Interviewer: The target is a D-isomer specific 2-hydroxyacid dehydrogenase catalytic domain-containing protein from rosids, possibly just one domain: MAKPVSIEVWNPNGKYRVISTKPMPGTRWINLLIEQDCRVEICTEKKTILSVEDIISLIGNKCDGVIGQLTEDWGETLFAALSRAGGKAFSNMAVGYNNVDVNAANKYGVAVGNTPVSFTFPLSCK

The starting nanobody, numbered sequentially, is: QVQLVETGGGLVQPGGSLRLSCTASGFTLSDYTTTWYRQAPGKQRELVAVIGSRRGKENYTDSVRGRFTISRDNTKNMVYLQMNSLKPEDTAVYYCNVLEPDSWGQGTQVTVSS

Computed backbone of the complex, before any changes:
Amino acid sequence: MAKPVSIEVWNPNGKYRVISTKPMPGTRWINLLIEQDCRVEICTEKKTILSVEDIISLIGNKCDGVIGQLTEDWGETLFAALSRAGGKAFSNMAVGYNNVDVNAANKYGVAVGNTPVSFTFPLSCK
Amino acid sequence: QVQLVETGGGLVQPGGSLRLSCTASGFTLSDYTTTWYRQAPGKQRELVAVIGSRRGKENYTDSVRGRFTISRDNTKNMVYLQMNSLKPEDTAVYYCNVLEPDSWGQGTQVTVSS
């Protein structure tokens, strides 16, 4: 039976909800998101590879953006779920797009970036 | 062509149980990710549970974890939501949905009240 993932929350009253599926070093990326009025939720599971279903559960009902990992399958299913939750932005934490179906992201209106700062443009336009 | 029908809703007392069914016609449910959502009056539609294609890995929103179980019967082309330890806040219309393609059923009413 699936277990809840451990979540660390920054700026809990932020207007936009952004999820990072793993922790990243430093706090500068968090502060940049907070400056854009983002509530930042960080999955603190160290060694767990999150499934599509785990990420759908994290996205929930309302999620504006996700910072994901190369181990995750960001295809039609995840972009559909993110879009349904109102999401406009996705970024991999590391360089690379092997795990990302860019055509699916375009289909569902989700901008794809390579760093957390890539969120500032799509979210601020909203 | 593609249709989803939810059944199994009803009136139940707090602490009771219900099993909802989602029947698909025109496609094979095990090829898709199936999601249960619910919508209470005046509220936005809320994710409840998800079951993945083929292997059937599942997950849940925190408010139902440990009380609800999503499952699939491939021989009947059906997905179920077993709801135990029901609470008044579970009162809603429940929908099954296939995220790709984006297909919805008509919904089934669940009412939990003494």
């Amino acid at each position: 039976m699936a277990k809840p993932v451990s979540i660390e929350v920054w700026n809990p009253n932020g207007k936009y909800r952004v999820i990072s599926t793993k922790p990243m070093p430093g706090t500068r990326w968090i502060n940049l998101l907070i400056e854009q009025d983002c509530r930042v939720e960080i999955c603190t599971e160290k060694k767990t590879i999150l499934s599509v279903e785990d990420i759908i559960s994290l996205i929930g009902n309302k999620c504006d953006g996700v910072i994901g990992q190369l181990t995750e399958d960001w295809g039609e299913t995840l972009f559909a779920a993110l879009s349904r939750a109102g999401g406009k932005a996705f970024s991999n934490m590391a360089v690379g797009y092997n795990n990302v179906d860019v055509n699916a992201a375009n289909k569902y209106g989700v901008a794809v970036g390579n760093t957390p700062v890539s969120f500032t443009f799509p979210l601020s336009c909203k | 062509q593609v249709q989803l029908v939810e059944t199994g809703g009803g009136l139940v007392q707090p602490g009771g149980s219900l099993r909802l069914s989602c029947t698909a016609s025109g496609f094979t449910l095990s090829d898709y990710t199936t999601t249960w959502y619910r919508q209470a009056p005046g509220k936005q539609r809320e994710l409840v549970a998800v079951i993945g294609s083929r292997r059937g890995k599942e997950n849940y929103t925190d408010s139902v974890r440990g009380r609800f179980t999503i499952s699939r019967d491939n021989t009947k082309n059906m997905v179920y939501l077993q709801m135990n330890s029901l609470k008044p806040e579970d009162t809603a219309v429940y929908y099954c949905n296939v995220l790709e393609p984006d297909s919805w059923g008509q919904g089934t009413q669940v009412t939990v009240s003494s």

Designer: Every structure and outcome here is a computed prediction, not a laboratory measurement.

Interviewer: The binder's Ile51 grazes target Glu53, its Glu58 grazes Met1 and Ala2, and its Leu99 lightly touches Ile56, Thr77, Ala80, Ala81, Arg84 and Tyr108. Does I51H+E58M+L99W leave binding better or worse?

Designer: Worse, by prediction. No reliable pose emerges. Tryptophan may be too bulky, but the three edits can't be separated.

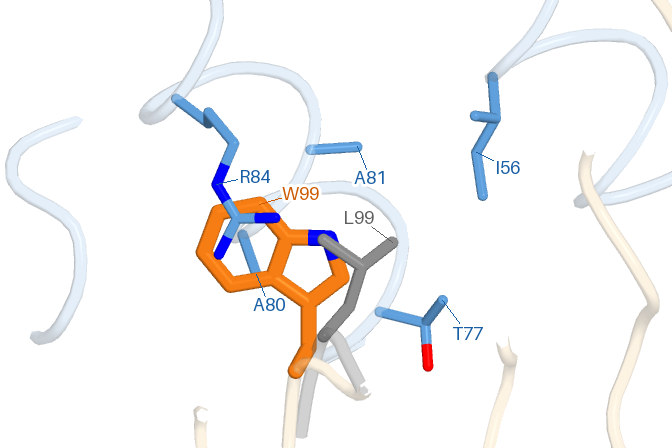
L99W overlaid on the reference pose near target Ile56, Ala80 and Arg84, with the old side chain gray, the new orange and target residues blue. Dashes in these pictures mark polar contacts in a single prediction; the text counts only contacts that most of the models share.

Interviewer: Binder Thr33, in CDR1, rests against target Thr77. What's T33S likely to do?

Designer: Likely diminish binding, with no dependable pose. Serine lacks threonine's methyl group, which may supply useful packing.

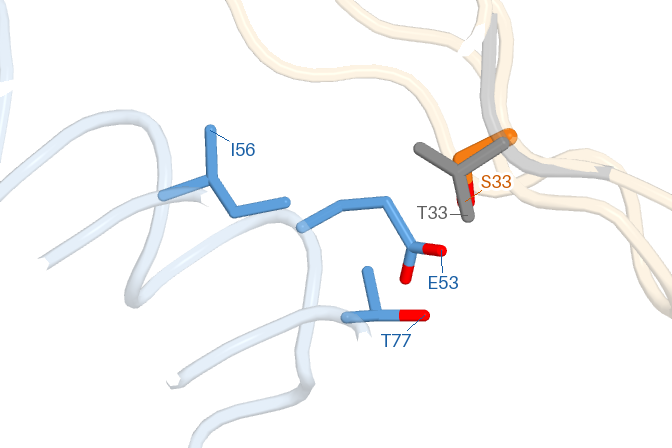
T33S overlaid on the reference pose near target Glu53, Ile56 and Thr77.

Interviewer: Binder Gly52, in CDR2, just brushes target Glu53. Verdict on G52L?

Designer: Detrimental, as modelled. The binder finds no settled position, perhaps because the loop in this form can't accommodate leucine.

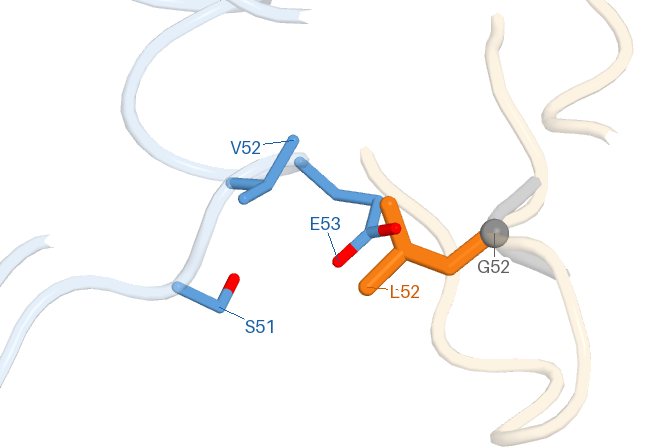
G52L overlaid on the reference pose near target Ser51, Val52 and Glu53.

Interviewer: Binder Thr33 meets target Thr77, binder Val50 meets Glu53 and Ile56, and binder Asp102 forms a salt bridge with Arg84. What would you expect from T33S+V50T+D102Y?

Designer: Weaker binding, probably; the pose is uncertain. T33S already hurts alone, so the cost of a polar residue at 50 or of losing Asp102's charge is unknown.

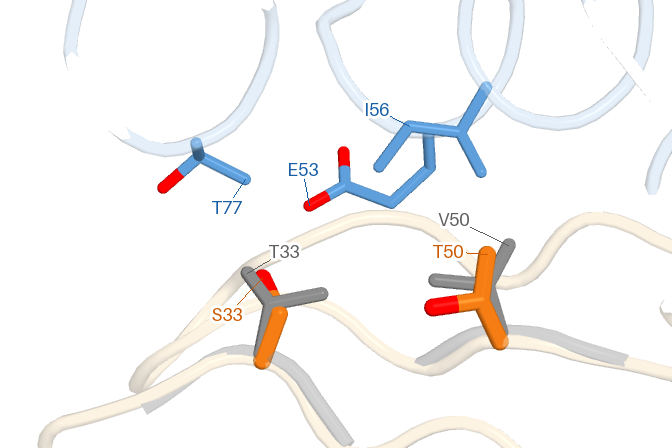
T33S and V50T overlaid on the reference pose near target Glu53, Ile56 and Thr77.

Interviewer: Binder Leu99, in CDR3, only skims the target helices. Is L99Y better or worse?

Designer: Predicted better, and it becomes the reference. Tyr99 packs against target Ile56, Thr77, Ala80, Ala81 and Arg84. Its ring probably fills space that leucine leaves open on this largely nonpolar patch.

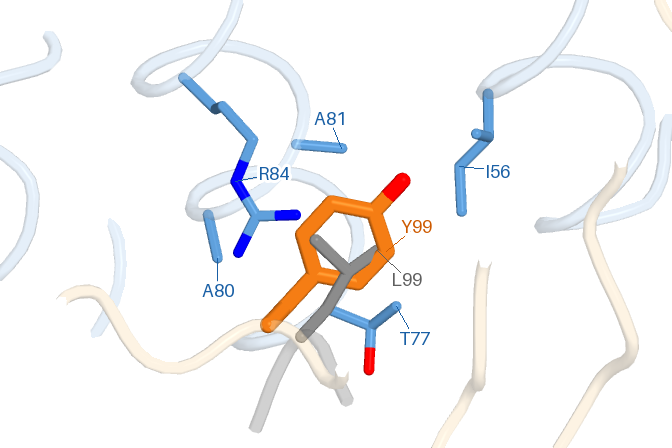
L99Y beside target Ile56, Thr77, Ala80, Ala81 and Arg84.

Interviewer: Binder Tyr99 covers that patch, and binder Thr33 meets Thr77. Binder Lys57 touches target Ser51 and pairs with Asp54. What's T33W+K57P+Y99R likely to do?

Designer: Likely diminish binding greatly, leaving no credible pose. Added bulk, a lost salt bridge and a positive charge near target Arg84 could each contribute.

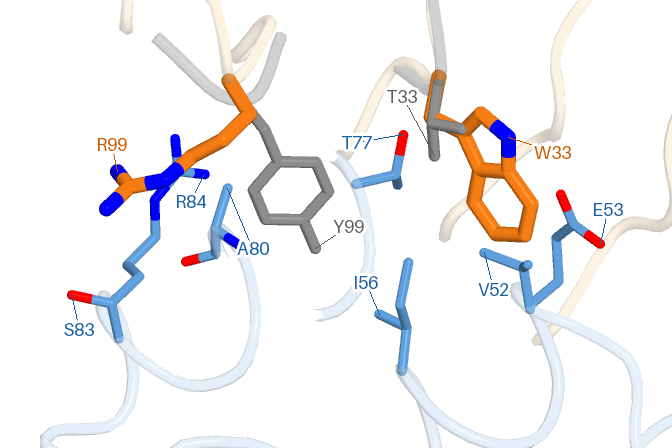
Y99R and T33W overlaid on the reference pose near target Ile56, Thr77 and Arg84.

Interviewer: Binder Glu58, in CDR2, barely reaches target Ala2. Verdict on E58F?

Designer: Strongly detrimental in the prediction, with no trustworthy pose. So faint a contact doesn't explain the drop.

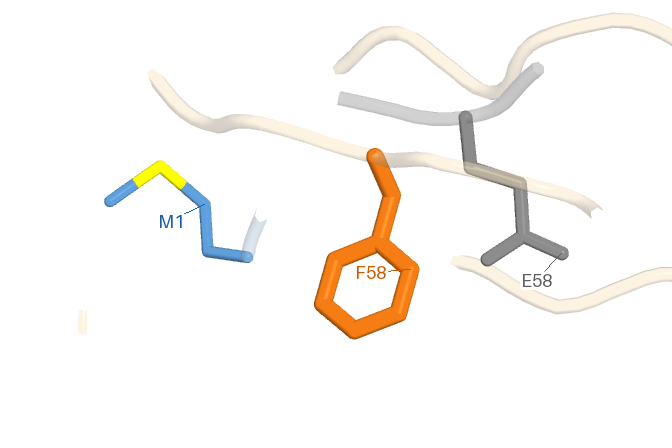
E58F beside target Met1.

Interviewer: Binder Gly56 has no lasting target contact, while binder Asn97 hydrogen-bonds to target Arg84. What would you expect from G56N+N97Q?

Designer: Weaker binding, likely. Asn56 still makes no lasting contact, Gln97 only grazes Arg84, and binder Arg45 now lies near that same positive charge. The longer amide may miss the hydrogen-bond geometry, though the edits aren't separated.

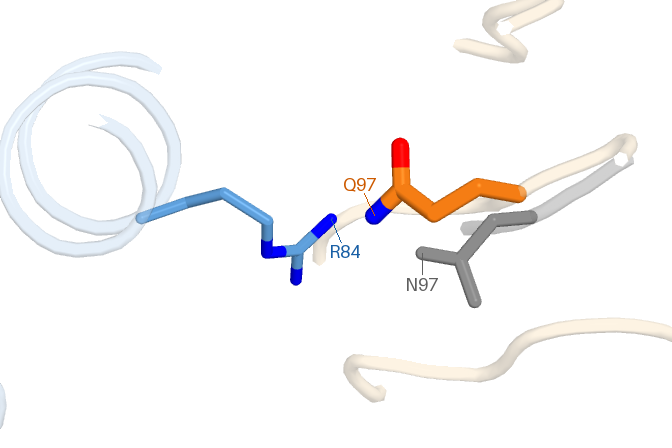
N97Q beside target Arg84.

Interviewer: Binder Ser53 brushes target Glu53, and binder Glu58 brushes Ala2. Is S53K+E58F better or worse?

Designer: Better, as computed, so this is the new reference. Phe58 packs against target Met1 and Ala2, while Lys53 lightly touches Glu53 and Thr77. Some contacts go, including binder Lys57's salt bridge to Asp54 and binder Tyr60's hydrogen bond to Ser57. Since E58F alone hurts, Lys53 makes the difference in this pairing, perhaps because its charge suits the acidic surface.

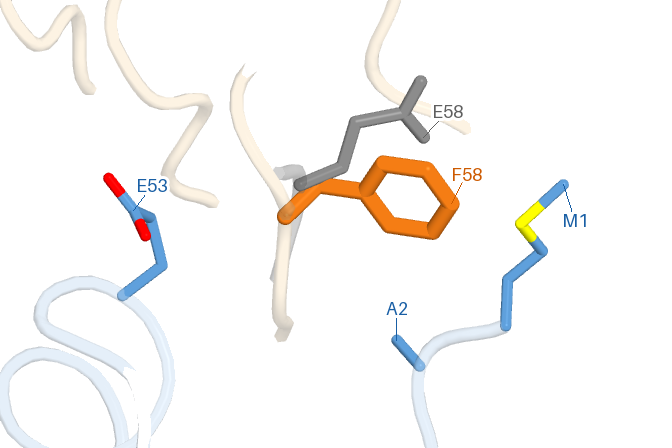
E58F beside target Met1, Ala2 and Glu53.

Interviewer: Binder Phe58 now lies on Met1 and Ala2, and binder Tyr99 on Ile56, Ala80, Ala81 and Arg84. Binder Glu100 presses against target Glu76, a like charge. What's F58I+Y99L+E100R likely to do?

Designer: Likely diminish binding sharply; no clear pose remains. Arginine ought to suit Glu76, but any benefit may be hidden by removing two aromatic rings.

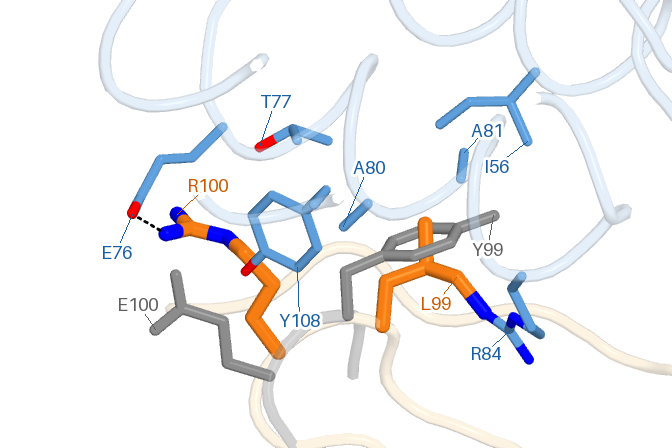
Y99L and E100R near target Ile56, Glu76, Arg84 and Tyr108.

Interviewer: Binder Gly52 still grazes target Glu53. Verdict on G52L in this reference?

Designer: Predicted to be very detrimental, again without a reliable pose. Leucine by itself seems to fit this loop no better.

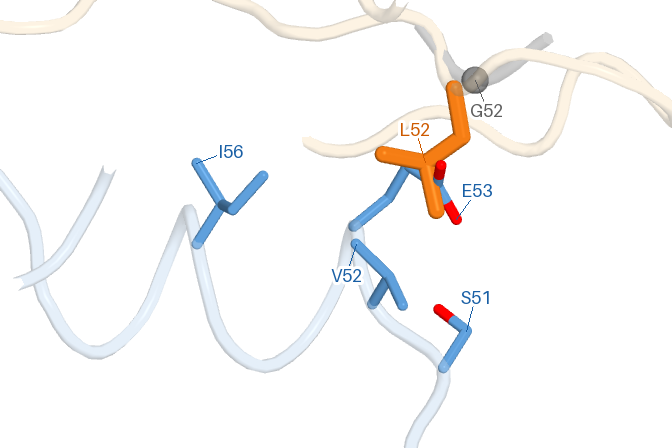
G52L overlaid on the reference pose near target Val52, Glu53 and Ile56.

Interviewer: Binder Gly52 is by target Glu53, binder Phe58 on Met1 and Ala2, and binder Tyr99 on the Ile56 patch. What would you expect from G52L+F58I+Y99L?

Designer: Much weaker binding, probably, and the pose is unresolved. G52L alone does comparable damage, so this says little about the other edits.

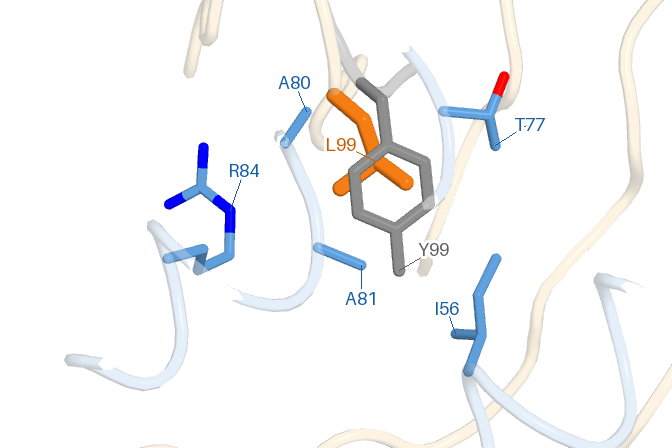
Y99L beside target Ile56, Thr77, Ala80, Ala81 and Arg84.

Interviewer: Binder Gly52 skims target Glu53, binder Asn97 hydrogen-bonds to Arg84, and binder Pro101 makes no steady contact. Is G52N+N97F+P101L better or worse?

Designer: Far worse, by prediction, with no convincing pose. Phenylalanine can't make Asn97's hydrogen bond, which is one possible cause among the three edits.

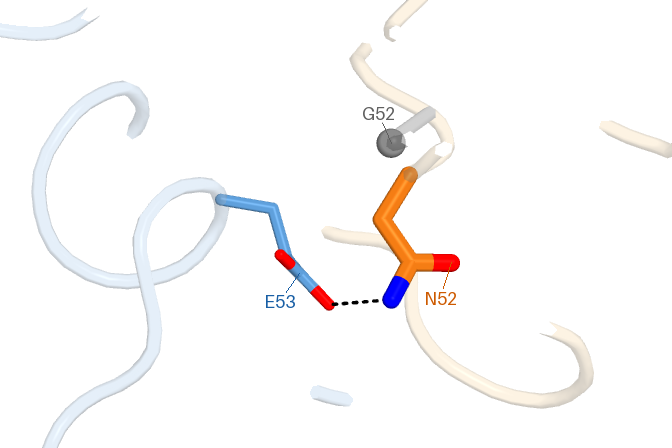
G52N beside target Glu53.

Interviewer: Take binder Gly52 near target Glu53, binder Phe58 on Met1 and Ala2, and binder Tyr99 on the Ile56 patch. What's G52N+F58I+Y99H likely to do?

Designer: Likely diminish binding greatly. The binder isn't placed with confidence. Histidine may be too polar for the patch, but the CDR2 edits could equally be responsible.

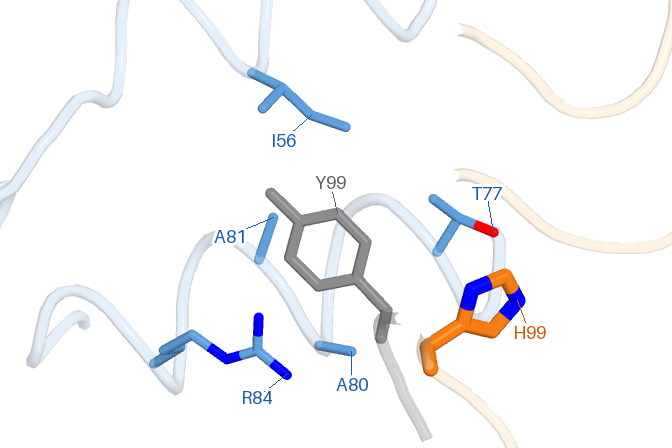
Y99H overlaid on the reference pose near target Ile56, Ala80, Ala81 and Arg84.

Interviewer: Binder Gly52 brushes target Glu53, binder Tyr99 covers the Ile56 patch, and binder Pro101 has no regular partner. Verdict on G52L+Y99L+P101L?

Designer: Beneficial, as modelled, and it becomes the reference. Leu52 packs against target Val52 and Glu53, and Leu99 against Ile56, Ala81 and Arg84. Leu101 makes no steady contact.

The framework contacts shift too. Binder Arg45 gains a backbone hydrogen bond to target Asn61, binder Leu47 loses Asn61 and Ile56, and binder Tyr37 loses a hydrogen bond to Arg84. Replacing proline may relax CDR3 and let the binder settle where Leu52 fits, but only the combination can be credited.

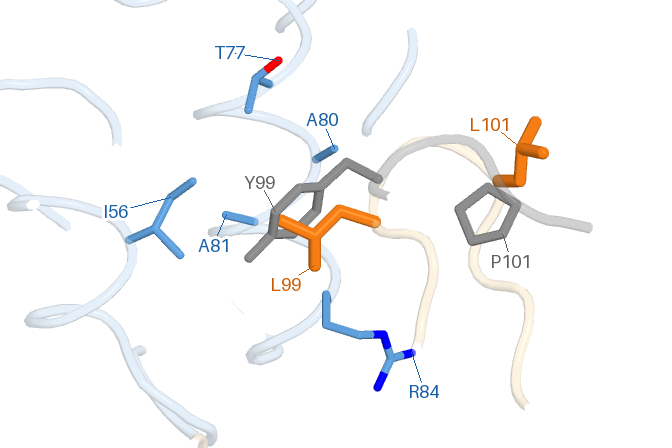
Y99L and P101L near target Ile56, Ala80, Ala81 and Arg84.

Interviewer: Binder Thr33 still rests on target Thr77. What would you expect from T33S now?

Designer: Much weaker binding, probably, with no dependable pose. The methyl group appears to matter in this arrangement too.

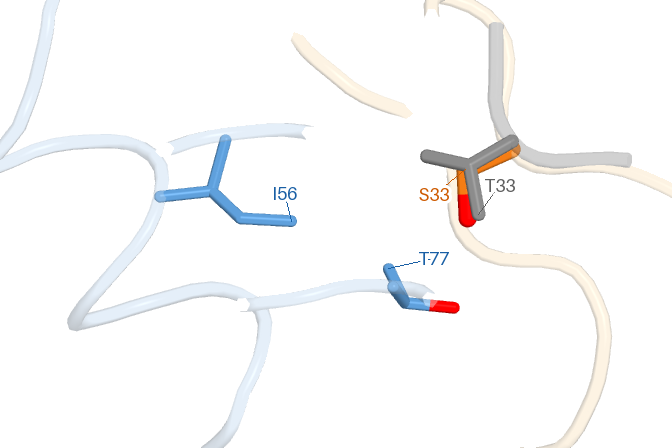
T33S overlaid on the reference pose near target Ile56 and Thr77.

Interviewer: Binder Phe58 now only grazes target Glu53, while binder Leu99 packs against Ile56, Ala81 and Arg84. Is F58T+L99G better or worse?

Designer: Predicted far worse, and no firm pose emerges. Glycine would leave the nonpolar patch uncovered, though F58T may contribute.

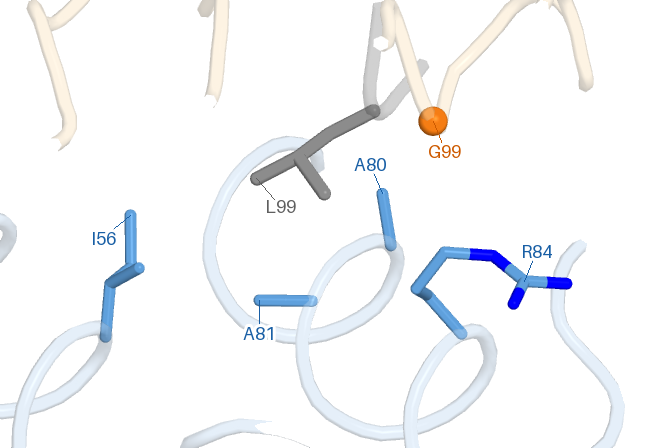
L99G overlaid on the reference pose near target Ile56, Ala80, Ala81 and Arg84.

Interviewer: Which design is best overall?

Designer: The one carrying G52L+S53K+E58F+P101L, with position 99 back to leucine. It is predicted to bind far better than the start, with moderate confidence in its interface: QVQLVETGGGLVQPGGSLRLSCTASGFTLSDYTTTWYRQAPGKQRELVAVILKRRGKFNYTDSVRGRFTISRDNTKNMVYLQMNSLKPEDTAVYYCNVLELDSWGQGTQVTVSS

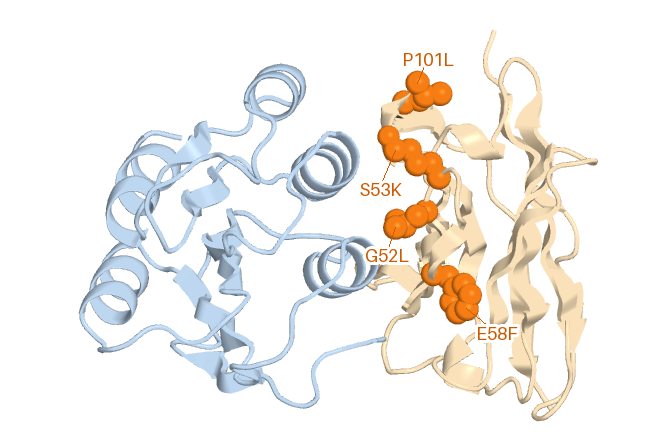
The final complex, with the target pale blue, the binder pale orange and side chains that differ from the start as orange spheres.

Interviewer: What does this target want from a binder?

Designer: The predictions favor nonpolar packing on its helices. That means tyrosine or leucine at binder position 99, depending on the neighbors, against target Ile56, Ala81 and Arg84. Binder Val50 also meets Ile56, and binder Thr33 meets Thr77.

Around that core they favor complementary polar groups. In the final design, binder Asp102 pairs with target Arg84 and binder Lys53 with Glu76. Binder Asn59, Tyr60 and Arg45 hydrogen-bond to target Asp54, Ser57 and Asn61 respectively, and binder Glu100 to Thr77 and Tyr108.

They disfavor serine at binder position 33. Mutants that replace Asn97, or put glycine, histidine, arginine or tryptophan at 99, also fare worse, though always alongside other edits. Avoid adding Leu52 or Phe58 alone: each is predicted to weaken binding by itself and appears in an improved design only with partner edits.